Side-chain replacements in a minibinder against a DUF1036 protein

The target was a bacterial DUF1036 domain-containing protein.

Target sequence: MADVRFTNSHGSRVFVAYMRLDHDCGFCGDPWDVRGWVVLDPGETETRPNDTGNRWFYYYAEGEDGSVWAGPFPAEVRQARFDKCACLGVLQGGVNPYHEVGMRQLDLDRFGGVTFT

Starting binder sequence: MDLLIKYDAENKKATLTITDEDGTRTIEISSLADLLAAVEEVSGEGNPRLAYFLLRFMLRLFAEKMSEEEKETLRELIREVKRANQ

Computed backbone of the complex, before any changes:
Amino acid sequence: MADVRFTNSHGSRVFVAYMRLDHDCGFCGDPWDVRGWVVLDPGETETRPNDTGNRWFYYYAEGEDGSVWAGPFPAEVRQARFDKCACLGVLQGGVNPYHEVGMRQLDLDRFGGVTFT
Amino acid sequence: MDLLIKYDAENKKATLTITDEDGTRTIEISSLADLLAAVEEVSGEGNPRLAYFLLRFMLRLFAEKMSEEEKETLRELIREVKRANQ
């Protein structure tokens, strides 16, 4: 069982959303869980479990200063706390609706985490 | 392809860092024309969803420095790119 590390070496607060393999999410399709937001003050380190030990982990981050860490892997997030199986649909509309972002892929066979700079 | 966007409010510029298998390159964005060129480049590399995200974040970052006409033009483009991604 591997934990994934997030470290903020960036000069302002960083918010992280992440997606991991989660067998509890398999009832509706590919078993991925998308969760946000890990809040990292400058210099802070947090960890999150990756219970399956799956090699592939995905993340997306925004800084309070407007910085963005993004990649090509789509995931749905919202401007509030969330935890959702990726295979479930979402209702559009309302306050803080889900919207699509691009996540970066992290290879856990090579790295134990991410440092935001 | 991974993107890093950093905004320099003092100089009214954004820096877009693109990382792919061939390496890392950095593009300065200080005008709407620079933004549109960056969006076209990202879209041309087969990343239209990433182009949509780039447009949204750039509107947020540059909104204070854009005329209402420029903002409206950018909003229309964002709607078109969103539609094209469906």

Every structure and every effect on binding described here came from computation, not from experiment.

The first mutant carried L3F, in the first strand of the binder. Leu3 had no assignable contacts, because the starting design could not be placed reliably on the target. On this prediction, L3F would make binding about the same, and the starting design remained the incumbent, the best design so far. Phe3 lay against target Ala70, and its backbone hydrogen-bonded to Ala70 and Arg104, but these contacts brought no clear advantage.

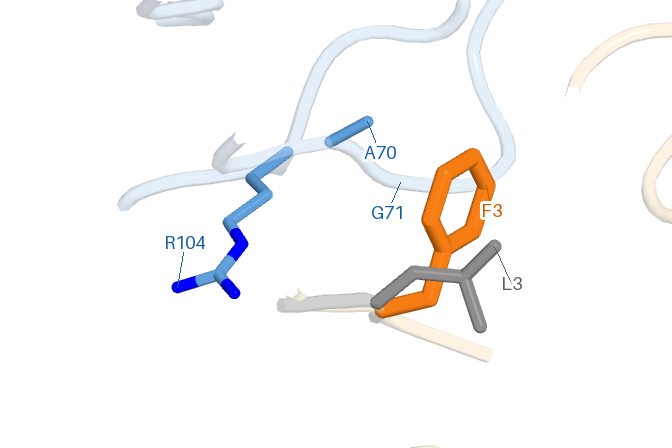
L3F is shown near target Ala70, Gly71 and Arg104, with the old side chain gray, the new one orange and the target residues blue. Throughout, dashed lines are the polar contacts of just the one model drawn; the description keeps to bonds found in a majority of the models.

The next mutant, D2E/I5P/L50R, altered two positions in the first strand and one in the second helix, all still without defined partners. Together the replacements disfavored predicted binding and were dropped. The binder's placement remained uncertain. Proline lacks the amide hydrogen used in strand pairing and may have harmed the strand, although its effect was not isolated.

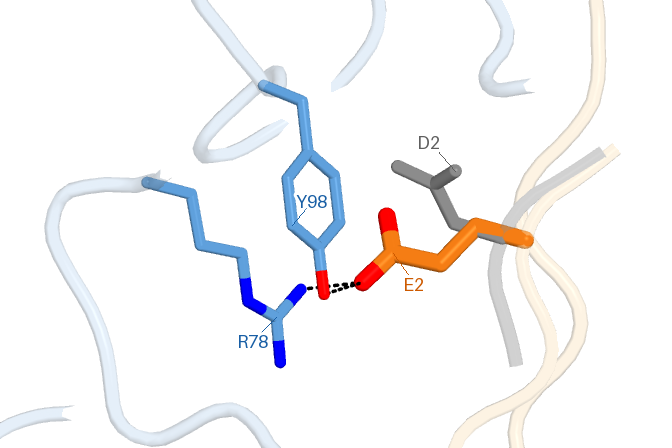
D2E is shown near target Arg78 and Tyr98, with the old binder laid onto the new pose.

L35I exchanged a leucine in the first helix, likewise without known contacts, for its isomer. According to the model, it likely enhanced binding greatly, and the mutant became the incumbent. The binder now had a defined position, its first strand paired with the target strand containing Val68 and Ala70. Ile35 itself made no lasting contact with the target, so any explanation must be indirect, perhaps a change in the binder's internal packing.

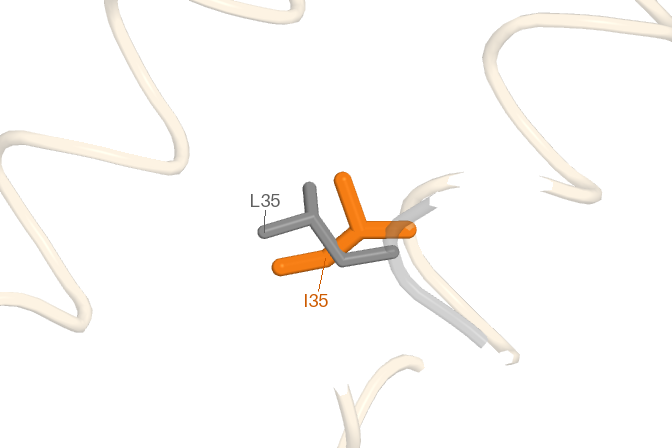
L35I is shown with no target residue near enough to be drawn.

D2W replaced a first-strand aspartate that rested against target Arg104. The prediction was for weaker binding, and Asp2 was kept. Tryptophan also lay against Arg104, but it could not complement the arginine's positive charge, which probably accounted for the difference.

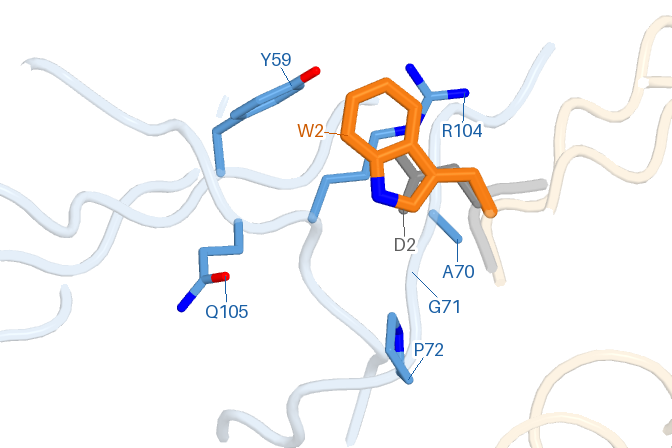
D2W is shown among target Tyr59, Ala70, Pro72, Arg104 and Gln105.

I5A/A51L/R56L changed one strand residue and two in the second helix. Ile5 had lain against target Val68 and shared a backbone hydrogen bond with it, Arg56 had hydrogen-bonded to the backbone of target Glu100, and Ala51 had no regular partner. The combination strongly disfavored modelled binding and was discarded. The mutant could no longer be placed reliably. A smaller side chain at position 5, a lost donor at 56 or crowding at 51 could each have contributed.

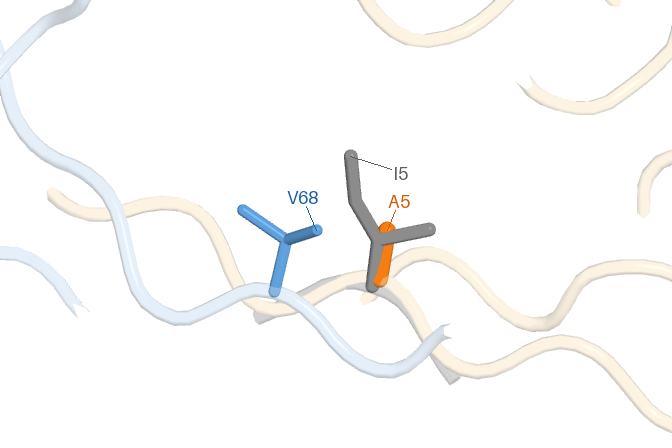
I5A is shown beside target Val68.

A9P/K13T altered a loop residue and a second-strand residue, neither in sustained contact with the target. By the model's account, the pair likely enhanced binding, and both were carried forward. Pro9 grazed target Asp65, while Thr13 still had no partner. Nearby, binder Lys6 gained contact with target His10, and binder Tyr7 with target Gly66. Proline restricts the backbone and may have steadied the end of the first strand, but the credit could not be divided between the two replacements.

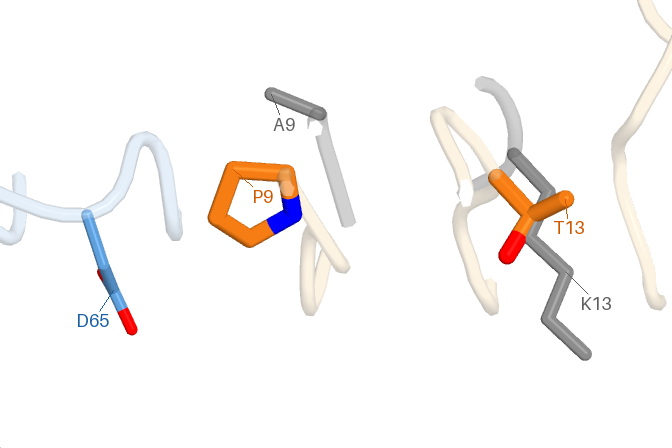
A9P and K13T are shown with target Asp65.

K6F/F53I/R56E replaced three interface residues. Lys6 had touched target His10 and hydrogen-bonded to the backbone of Thr117. On the second helix, Phe53 had covered target Glu100, Val101 and Gly102, and Arg56 had bonded to the Glu100 backbone. On this prediction, the changes would make binding much weaker, and the incumbent stood. No dependable complex emerged. Plausibly, the loss of two donors and a broad aromatic surface combined with repulsion between the new Glu56 and target Glu100.

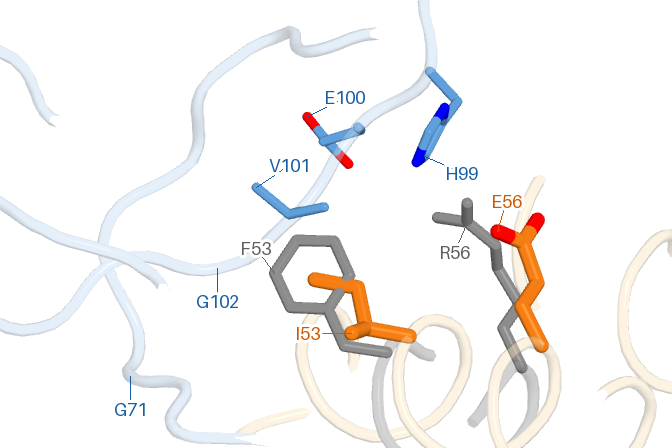
F53I and R56E are shown with target Gly71, His99, Glu100, Val101 and Gly102.

L32F enlarged a first-helix residue that had no persistent target contact. The replacement favored computed binding and joined the incumbent. Phe32 did not engage the target either, but the backbone of binder Tyr7 gained a hydrogen bond to target Ser67. The larger ring may have adjusted the binder's core and so improved the alignment of the first strand.

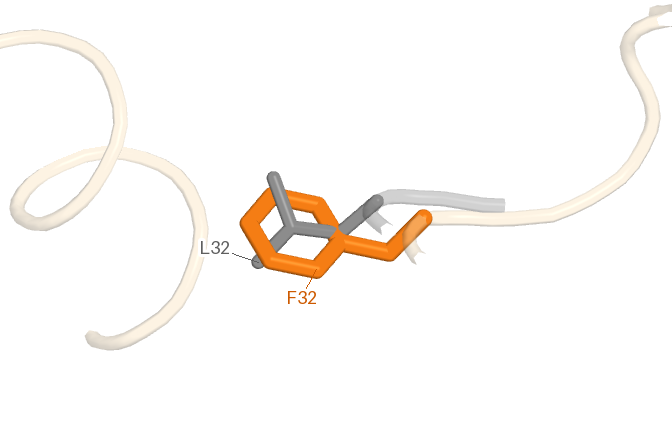
L32F is shown with no target residue close enough to appear.

K6R substituted one basic residue for another at the position touching target His10 and the Thr117 backbone. The model indicated that it likely diminished binding greatly, so Lys6 stayed. Arginine kept both contacts, yet the bond from binder Tyr7 to target Ser67 disappeared. The bulkier guanidinium group may have displaced the adjoining backbone; conserving charge was evidently not enough.

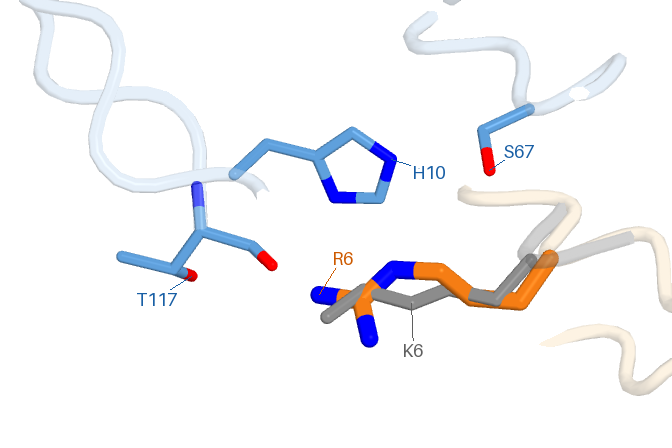
K6R is shown with target His10, Ser67 and Thr117.

Y7F removed the hydroxyl from Tyr7, which lay against target Gly66 and bonded through its backbone to Ser67. Predicted binding was essentially no different, and the incumbent was retained. Phe7 preserved both interactions, suggesting that the hydroxyl contributed little.

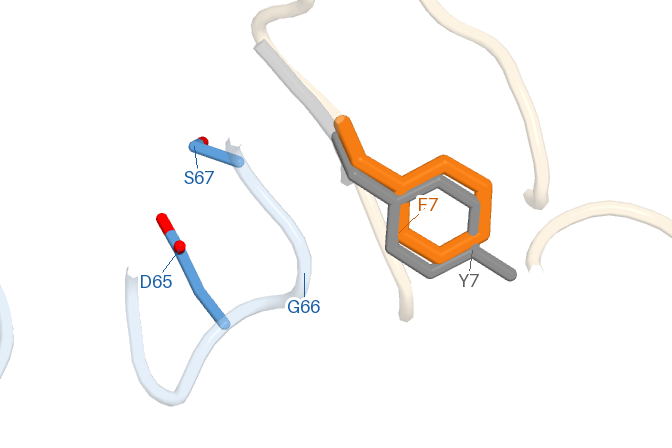
Y7F is shown beside target Asp65, Gly66 and Ser67.

R49I replaced a second-helix arginine that leaned on target Pro74 and formed a salt bridge with Glu100. It strongly disfavored binding in the model and was not adopted. Ile49 still reached Pro74, but the salt bridge was gone. Arginine offers both an aliphatic stem and a charged tip, and isoleucine apparently could stand in only for the stem.

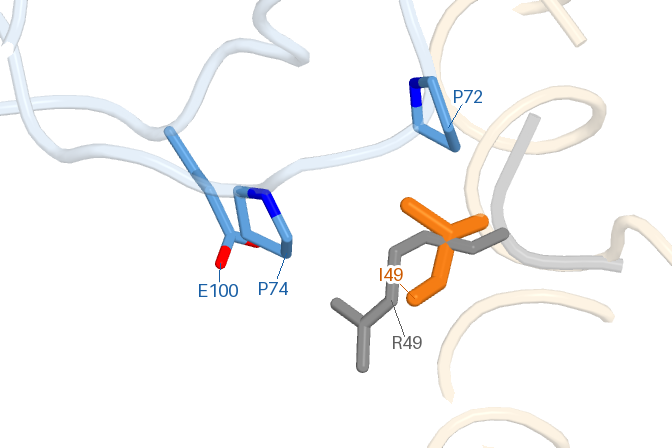
R49I is shown with target Pro72, Pro74 and Glu100.

Y7F/R49F/L61K revisited those two positions and also changed Leu61, a second-helix residue that, like Tyr7, contacted target Gly66. From what the model said, the set likely diminished binding greatly, and it was set aside. Phe49 spread over target Pro74, Glu100, Val101 and Gly102 without a salt bridge, while binder Phe53 shifted from Glu100 and Gly102 toward target Tyr60, Val68 and Ala70. Lys61 only brushed Gly66, and Phe7 lacked the bond to Ser67. Since Y7F alone had been neutral, the other two replacements were the likelier causes.

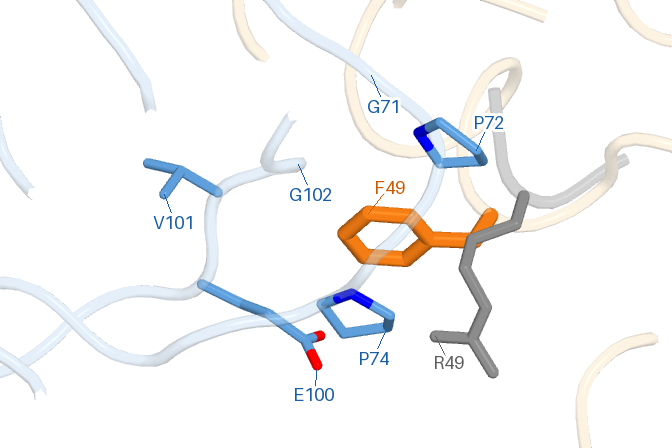
R49F is shown with target Pro74, Glu100, Val101 and Gly102.

R56F changed only the arginine that hydrogen-bonded to the backbone of target Glu100. On this prediction, it would make binding far weaker, and Arg56 remained. Phe56 found no stable partner, and neighboring binder Phe57 lost contact with target Ala70. A phenyl ring cannot donate a hydrogen bond to a backbone carbonyl, a likely shortcoming it shared with the leucine and glutamate tried here earlier.

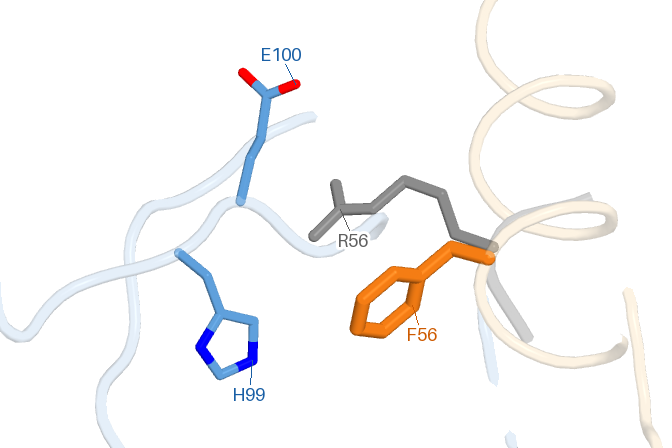
R56F is shown near target His99 and Glu100.

D2R/Y7E altered both ends of the first strand, where Asp2 met target Arg104 and Tyr7 met target Gly66 and Ser67. The pair strongly disfavored predicted binding and was rejected. The binder no longer had a well-defined position. Repulsion was possible at either end, with Arg2 facing Arg104 and Glu7 near the target's acidic Glu64 and Asp65, and the aromatic ring was lost as well.

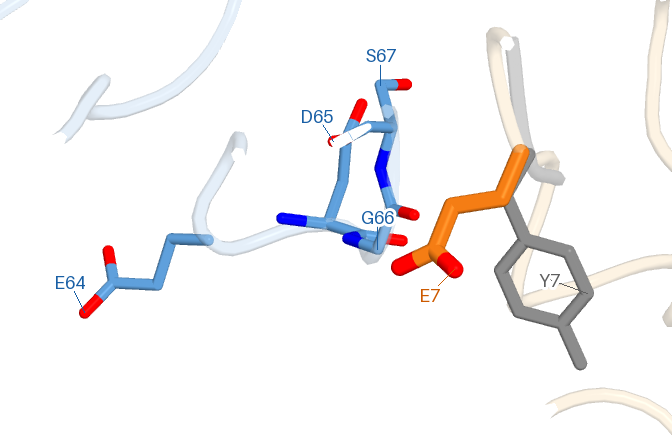
Y7E is shown near target Glu64, Asp65, Gly66 and Ser67, with the mutant laid onto the earlier design's pose.

D2W was then tried in the current incumbent, where Asp2 still lay against target Arg104. According to the model, it likely diminished binding greatly, and the aspartate was retained. Trp2 again kept the contact without supplying a negative charge. The contacts did not explain why the penalty was larger in this background.

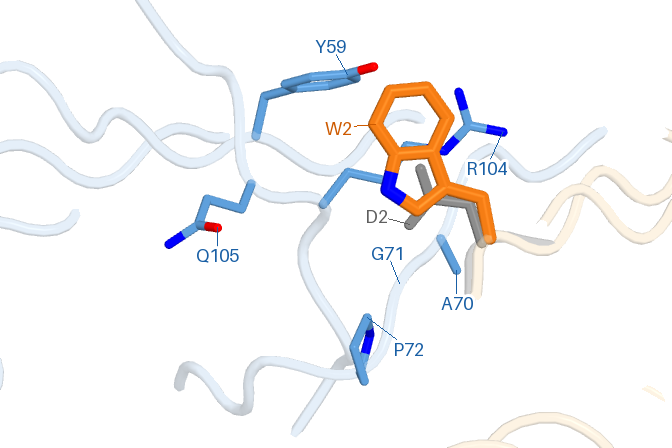
D2W is shown with target Tyr59, Gly71, Pro72, Arg104 and Gln105.

L4F enlarged the first-strand leucine that rested on target Trp69. Binding was predicted to be much weaker, and Leu4 stayed. Phe4 touched both Trp69 and Ser67, but binder Lys6 lost its contacts with target His10 and Thr117, and binder Tyr7 its bond to Ser67. The ring seemed to gain its extra contact by pushing the rest of the strand out of position.

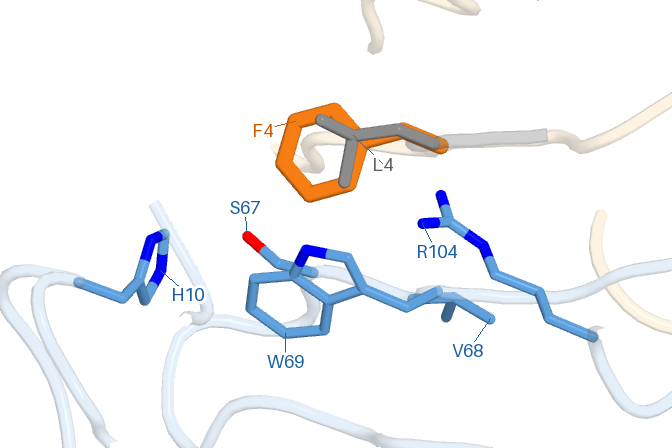
L4F is shown among target His10, Ser67, Val68, Trp69 and Arg104.

L3T placed a small polar residue where the Leu3 backbone hydrogen-bonded to target Ala70 and Arg104. It strongly disfavored computed binding and was not kept. Thr3 preserved those bonds and added another to the Ala70 backbone. However, binder Ile5 lost its packing against target Val68, Tyr7 its bond to target Ser67, and Leu50 its contact with target Gly71. A larger nonpolar side chain at position 3 may have helped to hold strand and helix in place.

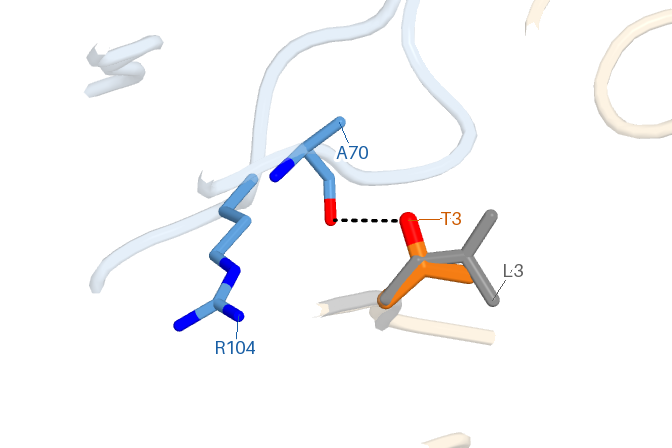
L3T is shown with target Ala70 and Arg104.

D2Y/L3F/L50F introduced three aromatic residues. Asp2 had contacted target Arg104, Leu3 had bonded to target Ala70 and Arg104, and Leu50 had lain against the target loop at Gly71 and Pro72. By the model's account, the combination likely diminished binding greatly, leaving the incumbent unchanged. No trustworthy placement was found. Lost charge and crowding were both plausible causes, and the neutral result for L3F in the starting design did not clear that replacement here.

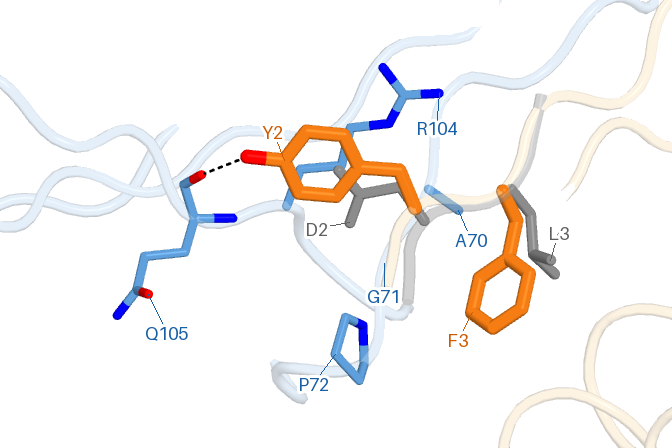
L3F and D2Y are shown with target Ala70, Gly71, Pro72, Arg104 and Gln105.

D20G/D22N/F57D changed two loop aspartates without regular target contacts, together with Phe57 of the second helix, which lay against target Tyr60, Val68 and Ala70. On this prediction, the replacements would make binding stronger, and the mutant became the incumbent. Gly20 and Asn22 gained no partners, and Asp57 only skimmed Val68. Binder Leu50 lost contact with target Pro72, and binder Arg60 lost a salt bridge to target Glu62. These contacts did not explain the gain. Glycine and asparagine often suit turns, so the loop may have benefited, but no replacement was tested alone.

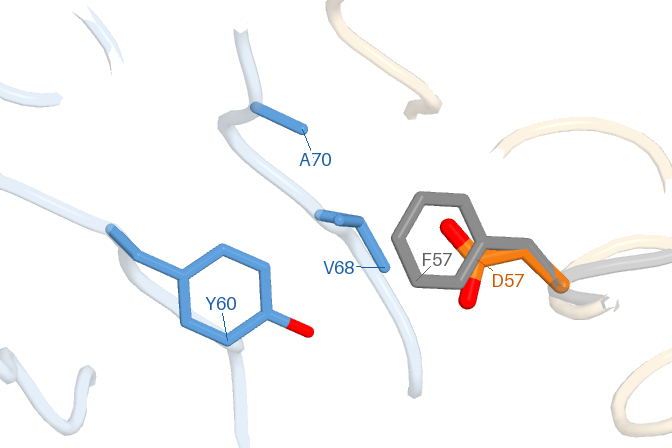
F57D is shown with target Tyr60, Val68 and Ala70.

This mutant was the best design overall. It carried A9P/K13T/D20G/D22N/L32F/L35I/F57D, had a confidently modelled interface, and was predicted to bind far better than the starting design.

Final binder sequence: MDLLIKYDPENKTATLTITGENGTRTIEISSFADILAAVEEVSGEGNPRLAYFLLRDMLRLFAEKMSEEEKETLRELIREVKRANQ

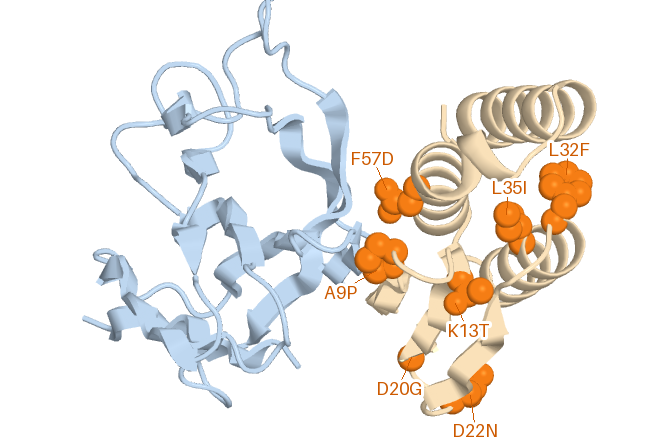
The whole final complex is shown with the target pale blue, the binder pale orange and the side chains that differ from the start as orange spheres.

The predictions favored a binder whose first strand paired with the target, using the backbone at positions 3, 5 and 7 to reach target Ala70, Val68 and Ser67. Along that strand they favored an acidic Asp2, salt-bridged to target Arg104 in the final complex, and aliphatic residues at positions 3 to 5, with Leu4 on target Trp69 and Ile5 on Val68. Lysine suited position 6, beside target His10 and Thr117, and either tyrosine or phenylalanine served at position 7, over target Gly66. Pro9 rested against target Asp65.

On the second helix, the favored design offered a basic Arg49 to target Glu100 and Pro74, an aromatic Phe53 to Pro74 and the stretch from Glu100 to Gly102, and nonpolar Leu50 and Leu61 to target Gly71 and Gly66, respectively. Positions 5, 50, 53 and 61 were varied only in combinations, so their preferences were less certain. Arginine was also preferred at position 56, although its hydrogen bond was not among the final contacts, whereas Phe57 was dispensable in the company of the loop changes.

The predictions argued against removing the charges at binder positions 2, 49 and 56, enlarging residues 4 and 6, or placing a small polar residue at position 3. They favored preserving the paired strand and its complementary charges while seeking gains in the first helix and loops, largely outside direct contact with the target.